The target is HicA from Mimasvirus.

Target sequence: MSVEKILSKMRQNKRDWSIQSLLTVARKLNIPFSNHRSSHYIFKYEGIIENLSIPENKKDIHPDYITKFLRFVDRVQELQSG

Starting binder sequence: QLTDIEQDILYDFKNFLKDVEDMSEEEQKEQLKIRFNRFAKILDAEELEEFYNKYLAKGPFKDPKLLKEVFEEVIKKKEEEEN

A model of the two together, with the target as the first chain:
Amino acid sequence: MSVEKILSKMRQNKRDWSIQSLLTVARKLNIPFSNHRSSHYIFKYEGIIENLSIPENKKDIHPDYITKFLRFVDRVQELQSG
Amino acid sequence: QLTDIEQDILYDFKNFLKDVEDMSEEEQKEQLKIRFNRFAKILDAEELEEFYNKYLAKGPFKDPKLLKEVFEEVIKKKEEEEN
């Protein structure tokens, strides 16, 4: 599935997304990430000062974190187009 | 890139397998449905079927009949839904 299709679905409905969904988007956009002490993922990108921290859960990610992830991705895609 | 995504999905499935012997058959089926539905949110029907055949159909899960039953239910629903 294309990253644009995944992102469109996330923007339409921020519920019921897993950490695998975020990692898939990050890999497709070449966004580096790491797992910090097995408690959360840190997403970073060259040209963005503030890293994004997302808690690792066995359950779906809270929609507020999906909103934050989408904002981070918007910044990344702006830098990639520029 | 798809190889890296496949690794993340397999890691999640491997973690499920650690707990499978403590689950009833009904619990195993429910957990499989949850996971296949998660995979279906990031894989198209063709990609999901390819992943299943390549990594899961002959993999470590001890009840291949149950695995196939859940996969077929999820893939049928996904193919009926327009992406």
């Amino acid at each position: 599935m294309s990253v644009e299709k995944i992102l469109s679905k996330m923007r339409q409905n921020k519920r019921d997304w897993s950490i695998q969904s975020l990692l898939t988007v990050a890999r497709k956009l070449n966004i580096p990430f790491s797992n910090h002490r097995s408690s959360h993922y840190i997403f970073k990108y060259e040209g963005i000062i503030e890293n994004l921290s997302i808690p690792e859960n066995k359950k779906d990610i809270h929609p507020d974190y999906i909103t934050k992830f989408l904002r981070f991705v918007d910044r990344v895609q702006e830098l990639q187009s520029g | 890139q798809l190889t890296d995504i496949e690794q993340d999905i397999l890691y999640d499935f491997k973690n499920f397998l650690k707990d499978v012997e403590d689950m009833s058959e009904e619990e195993q089926k429910e957990q499989l449905k949850i996971r296949f539905n998660r995979f279906a949110k990031i894989l198209d029907a063709e990609e999901l079927e390819e992943f299943y055949n390549k990594y899961l159909a002959k993999g470590p899960f001890k009840d291949p009949k149950l695995l196939k039953e859940v996969f077929e239910e999820v893939i049928k629903k996904k193919e009926e839904e327009e992406n």

All structures and binding outcomes below are computed predictions, not measurements.

## Variant 1: I5→L + R38→L

Binder I5, in helix 1, packs against target T24. Binder R38, in helix 2, touches target S18, hydrogen-bonds to the K58 backbone and forms a salt bridge with D60. These replacements may render the binder far less potent, the prediction suggests, and no reliable complex emerges. Leucine cannot make arginine's polar bonds, a plausible cost, although the change at position 5 may contribute. The starting design stays.

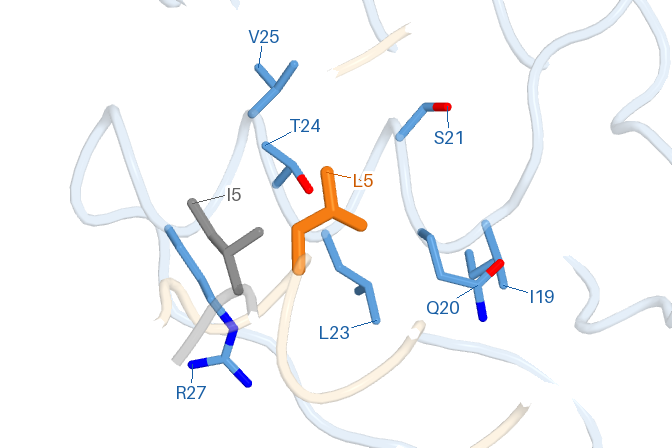
I5→L laid onto the earlier design's pose near target L23, T24 and R27, with the old side chain gray, the new one orange and target residues blue. These views use one predicted model apiece and draw its polar contacts as dashes; some don't hold up in repeat predictions, and the text doesn't count them.

## Variant 2: R38→Q + K78→A

Binder R38 again gives up its links to target S18, K58 and D60, while binder K78, in helix 4, lies near the like-charged target K9. This variant is predicted to be a stronger binder and becomes the best design so far. Q38 hydrogen-bonds to target D60, and A78 makes no lasting contact. Binder I5 and D8 gain packing on target R27, and binder I9 takes over from D12 against target Q20. Relief of charge repulsion or a better fit at position 38 could be responsible.

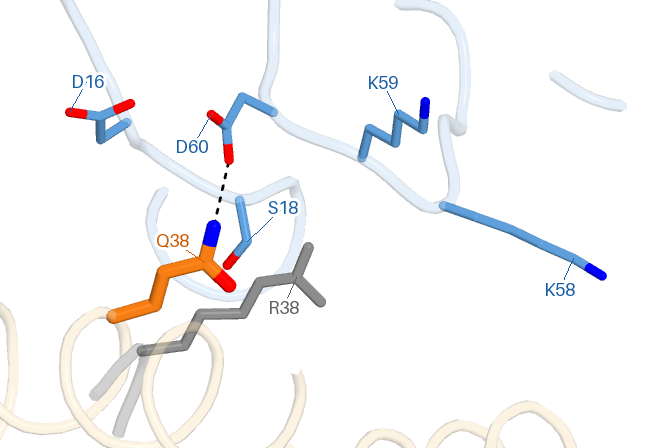
R38→Q near target D16, S18, K58 and D60.

## Variant 3: I9→F

Binder I9, in helix 1, rests against target Q20. With I9→F present, the binder's hold is expected to loosen, so isoleucine stays. F9 still meets Q20 and neighboring contacts appear, but binder D8 loses its packing on target R27. The bulky ring may shift how the helix sits.

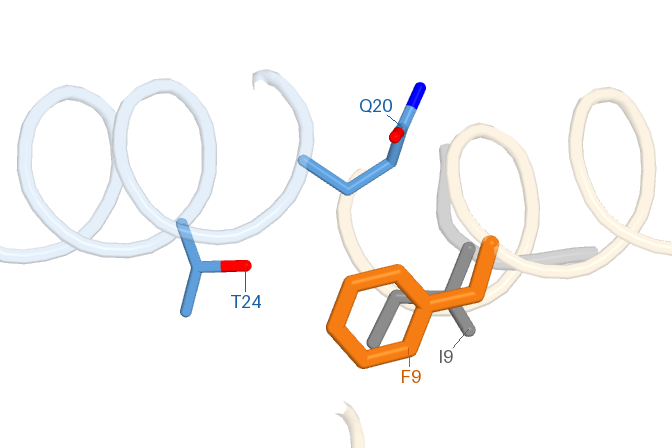
I9→F near target Q20 and T24.

## Variant 4: D8→N

Binder D8, in helix 1, packs against target R27 and forms a salt bridge with it. According to the prediction, the D8→N variant binds worse than the best design so far, and it is dropped. N8 only grazes target Q20, L23 and R27. Asparagine is nearly the size of aspartate but neutral, so the missing charge is the likely cause.

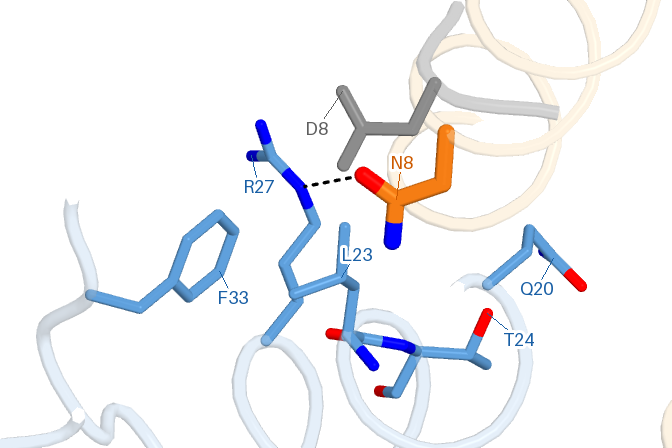
D8→N near target Q20, L23 and R27.

## Variant 5: I9→V + F39→P

Binder I9 packs against target Q20, which binder F39, in helix 2, only brushes. The modelled result marks this pair as a heavy loser for binding, and it is discarded. No dependable binding arrangement is found. Proline lacks the backbone NH that a helix needs and may distort helix 2, though the shorter valine could also matter.

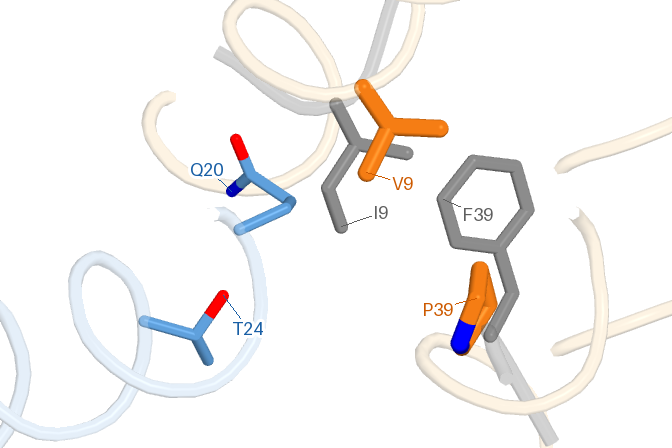
I9→V + F39→P laid onto the earlier design's pose, near target Q20 and T24.

## Variant 6: I5→T + I9→L

Binder I5 now lies against target T24, R27 and K28, and binder I9 against target Q20. The pair is predicted to leave the binder about equally potent and is not adopted. T5 hydrogen-bonds to T24, L9 keeps the Q20 contact, and binder Q38 gains a bond to the target D16 backbone. Binder D8 and I42, however, lose packing on target R27 and T24, respectively. Gains and losses may cancel.

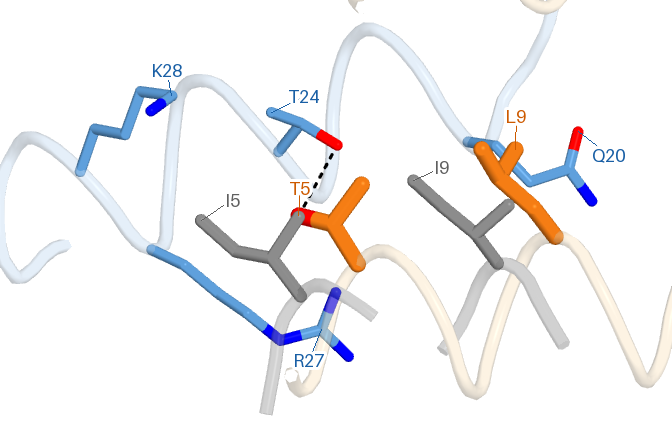
I5→T + I9→L near target Q20, T24, R27 and K28.

## Variant 7: Q38→W + I42→R

In helix 2, binder Q38 hydrogen-bonds to target D60, and binder I42 nestles against target I6, S21 and T24. This variant is computed to be a far weaker binder, with no convincing pose, and is set aside. Tryptophan may crowd a polar site, while arginine brings a long, charged chain where a compact hydrophobic one fitted. Either could be enough.

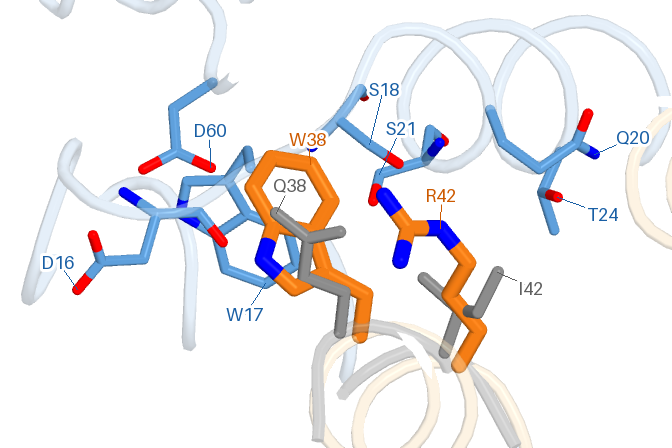
Q38→W + I42→R laid onto the earlier design's pose, near target D16, S21, T24 and D60.

## Variant 8: E47→D

Binder E47, in helix 3, hydrogen-bonds to the backbone of target M1. Once E47→D is made, the predicted hold loosens, so glutamate stays. D47 has no persistent target contact, although binder D44 now packs against M1. Aspartate keeps the charge but is one methylene shorter, which suggests that reach matters here.

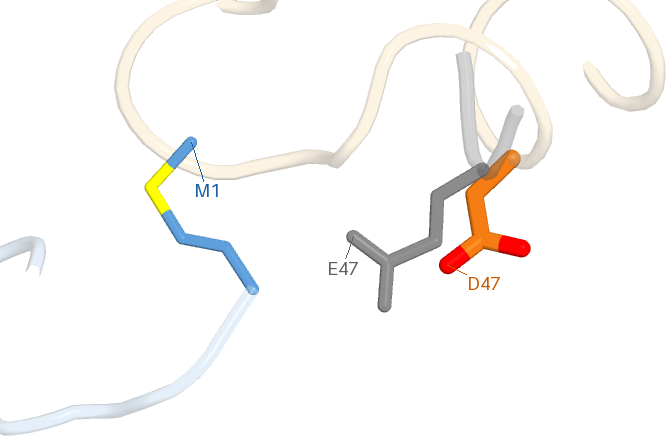
E47→D near target M1.

## Variant 9: I42→M + E47→F

Binder I42 contacts target I6, S21 and T24, and binder E47 bonds to the target M1 backbone. The prediction has this variant binding far worse than the best design so far, which stands. No trustworthy complex is obtained. Phenylalanine cannot supply the hydrogen bond, and flexible methionine may fit less snugly than branched isoleucine, but the two effects cannot be separated.

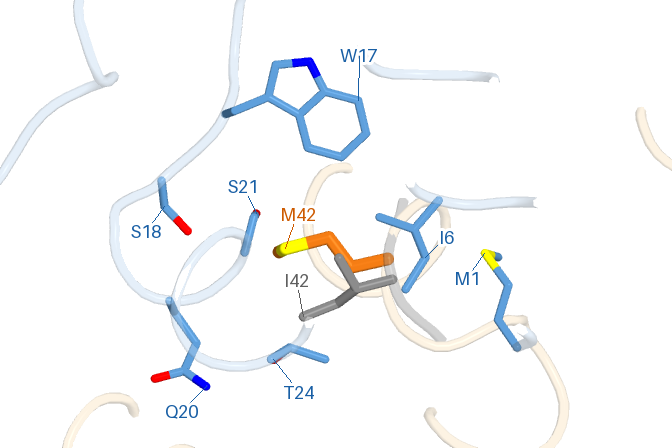
I42→M laid onto the earlier design's pose, near target I6, S21 and T24.

## Variant 10: D4→T + D8→Q

Binder D4 and D8, one turn apart in helix 1, both pack against target R27 and form salt bridges with it. For predicted binding this pair loses badly, and it is not kept. The model cannot place the binder with confidence. Both new residues are neutral, so R27 probably lacks a charged partner, in keeping with D8→N.

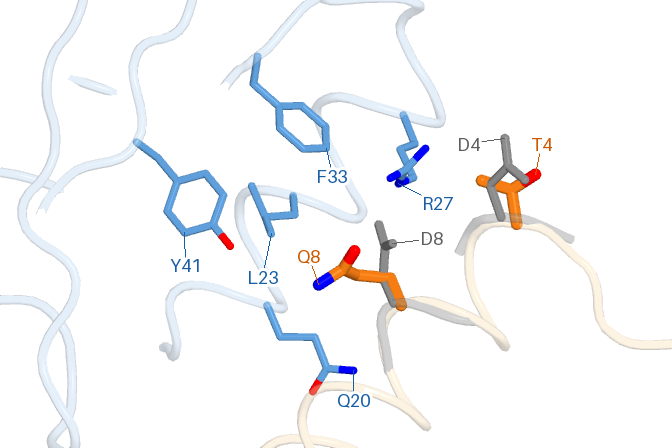
D4→T + D8→Q near target Q20, L23 and R27.

## Variant 11: I34→H

Binder I34, in helix 2, has no sustained contact with the target. I34→H is predicted to render the binder far more potent, making this the best design so far. H34 packs against target D16 and D60 and hydrogen-bonds to D60. Binder Q38 now also touches target D16 and bonds to its backbone, and binder D12 returns to target Q20. Unlike isoleucine, histidine can donate a hydrogen bond, which probably suits these acidic loop residues and helps seat its neighbor Q38.

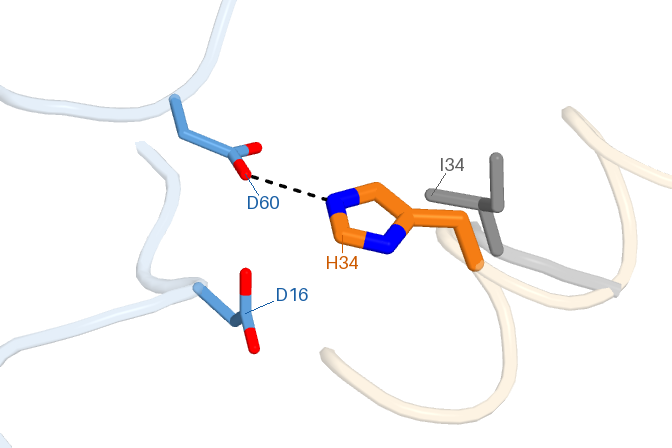
I34→H near target D16 and D60.

## Variant 12: R35→K

Binder R35, in helix 2, lightly touches target S18 and K58. The R35→K variant is a stronger binder in the prediction and is carried forward. K35 only skims S18, and binder H34 loses its packing on target D60 while keeping the hydrogen bond. These contacts do not explain the gain.

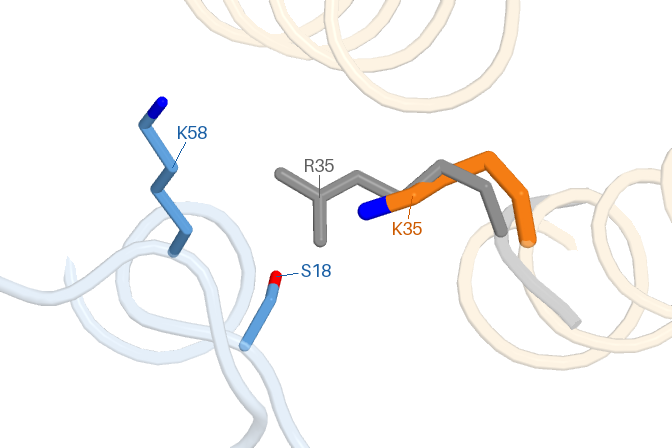
R35→K near target S18 and K58.

## Variant 13: H34→I

Binder H34 packs against target D16 and hydrogen-bonds to target D60. With isoleucine restored, the hold is expected to loosen greatly, so histidine stays. I34 again fails to engage the target, and binder Q38 and D12 lose their packing on target D16 and Q20, respectively. The reversal supports the inference that histidine both binds directly and steadies other contacts.

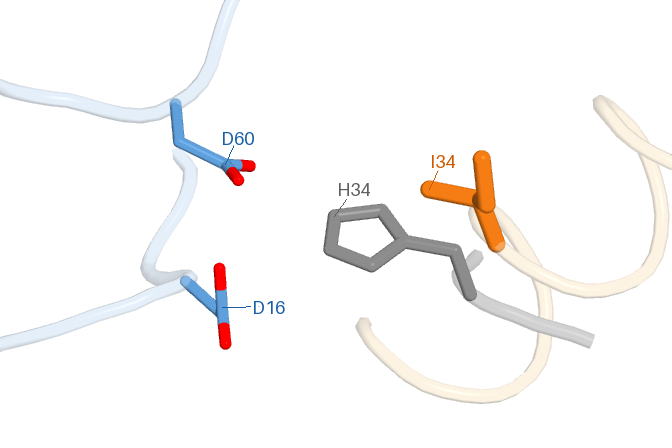
H34→I near target D16 and D60.

## Variant 14: I5→F

Binder I5 spans target T24, R27 and K28. According to the prediction, I5→F binds worse than the best design so far, and it is left behind. F5 packs against T24 alone. Binder D4 loses its salt bridge and D8 its packing with target R27, and binder D19 no longer packs against target K58. As at position 9, an aromatic ring may be too large for helix 1 to lie properly.

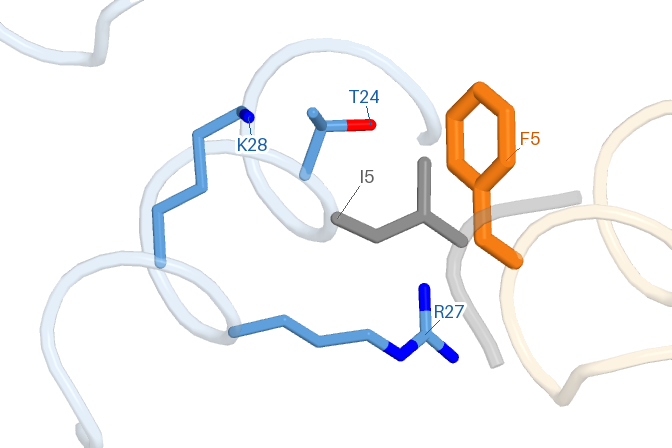
I5→F near target T24, R27 and K28.

## Variant 15: D8→E + D44→S

Binder D8 pairs with target R27, while binder D44, in the loop after helix 2, has only marginal contact with target M1. The pair counts as roughly neutral for predicted binding and is not adopted. E8 preserves both the packing and the salt bridge, and S44 remains marginal. Position 8 appears to depend more on charge than on exact length.

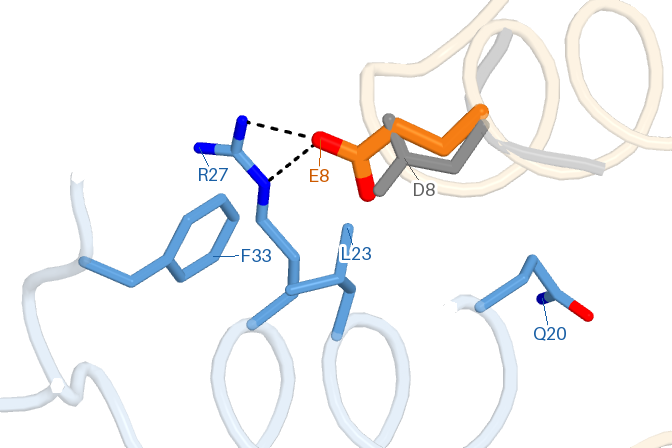
D8→E near target Q20, L23 and R27.

## Variant 16: L43→M

Binder L43, in the same loop, grazes target M1. L43→M is expected to leave the binder about as potent as before, and leucine is retained. M43 also just brushes target M1, so exchanging hydrophobic side chains at this edge probably changes little.

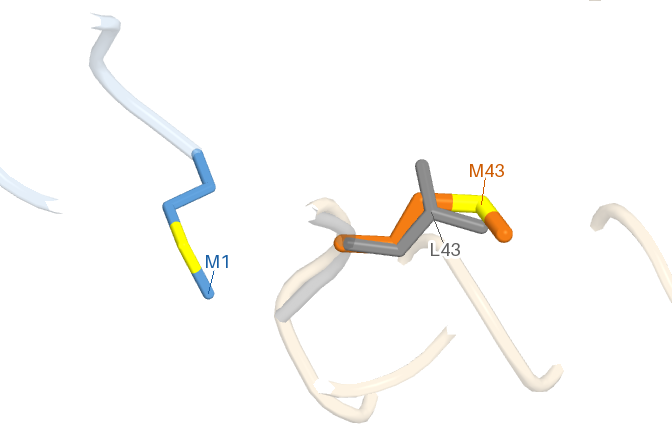
L43→M near target M1.

## Variant 17: E47→Q

Binder E47 hydrogen-bonds to the target M1 backbone. This variant is modelled as an about equally effective binder, and the best design so far is unchanged. Q47 keeps the bond. Glutamine retains length without charge, whereas aspartate retained charge without length, so the position seems to need reach and a hydrogen-bonding tip.

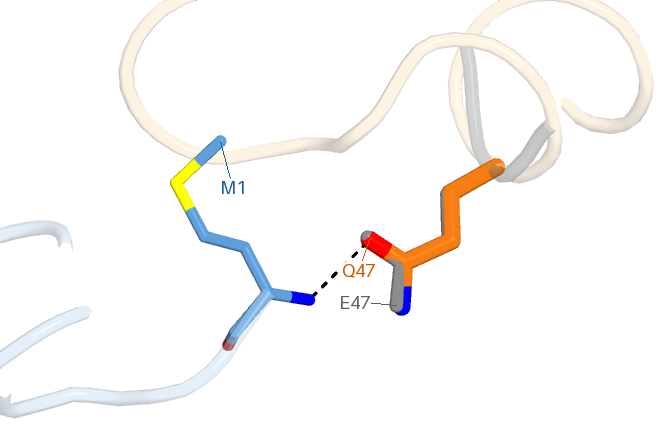
E47→Q near target M1.

## Variant 18: E81→K

Binder E81, in helix 4, makes no steady contact with the target. With E81→K in place, the predicted grip stays about the same, and the replacement is not kept. K81 does not engage the target either, so the charge reversal is probably too remote to matter.

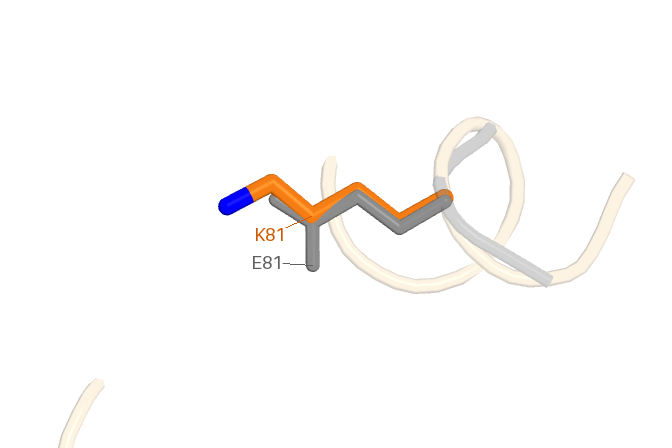
E81→K, with no target residue close enough to be drawn.

## Variant 19: I9→V + Q38→N

Binder I9 packs against target Q20. Binder Q38 packs against target D16 and hydrogen-bonds to both its backbone and target D60. This variant is predicted to bind far worse than the best design so far and is dropped. V9 still touches Q20 and N38 still bonds to D60, but N38 no longer engages D16, and binder H34 loses its packing there too. Asparagine may be too short to bridge both aspartates, although valine's share is unknown.

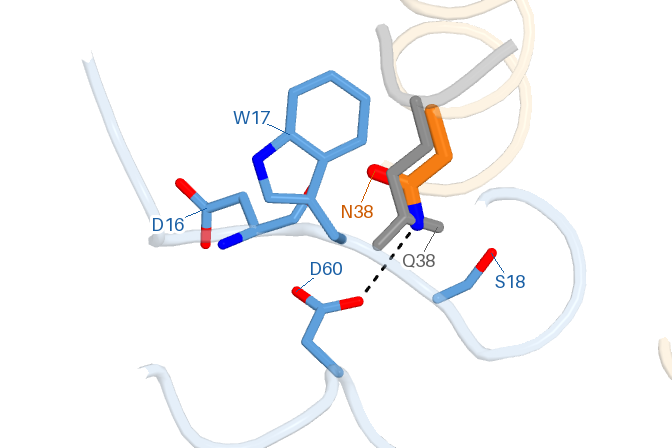
Q38→N near target D16, W17, S18 and D60.

## What the target wants

The best design overall is variant 12, which carries I34→H + R35→K + R38→Q + K78→A. It has a confidently modelled interface and is predicted to bind far better than the starting design.

Final binder sequence: QLTDIEQDILYDFKNFLKDVEDMSEEEQKEQLKHKFNQFAKILDAEELEEFYNKYLAKGPFKDPKLLKEVFEEVIKKAEEEEN

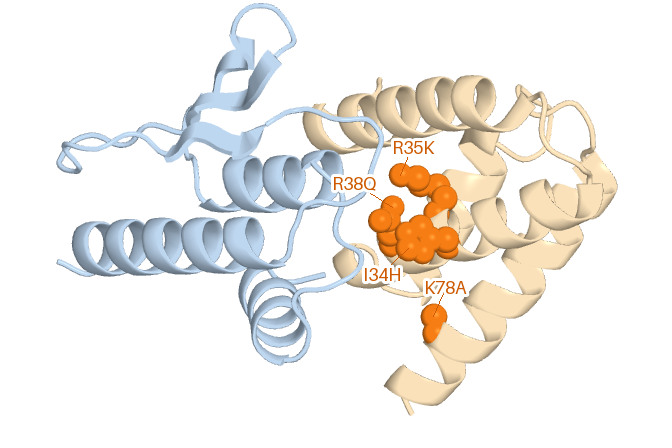
The final complex, with the target pale blue, the binder pale orange and side chains that differ from the start as orange spheres.

At the target's acidic loop residues D16 and D60, the predictions favor hydrogen-bond donors with the right reach: histidine at binder position 34, the best-supported gain, and glutamine at 38. They also favor lysine over arginine at 35, for unclear reasons. A78 removes a like charge near target K9, but its benefit is never separated from that of Q38.

Along the target's helix, the predictions favor acidic side chains at binder positions 4 and 8 facing target R27, and medium-sized ones such as isoleucine at 5 and 9 against target T24 and Q20. Binder I42 is best kept against target I6, S21 and T24, though it is only ever replaced alongside another residue. Position 47 suits glutamate or glutamine, long enough to reach the target M1 backbone. Binder K41 bonds to the target R15 and D16 backbones and packs against W17, binder D19 pairs with target K58, and binder D12 touches target Q20, but these three are untested.

The predictions disfavor aromatic rings at binder positions 5 and 9, loss of charge opposite target R27, a return to isoleucine at 34 and a shorter side chain at 47. On the weaker evidence of paired replacements, they also argue against proline in helix 2 and against leucine, tryptophan or asparagine at 38.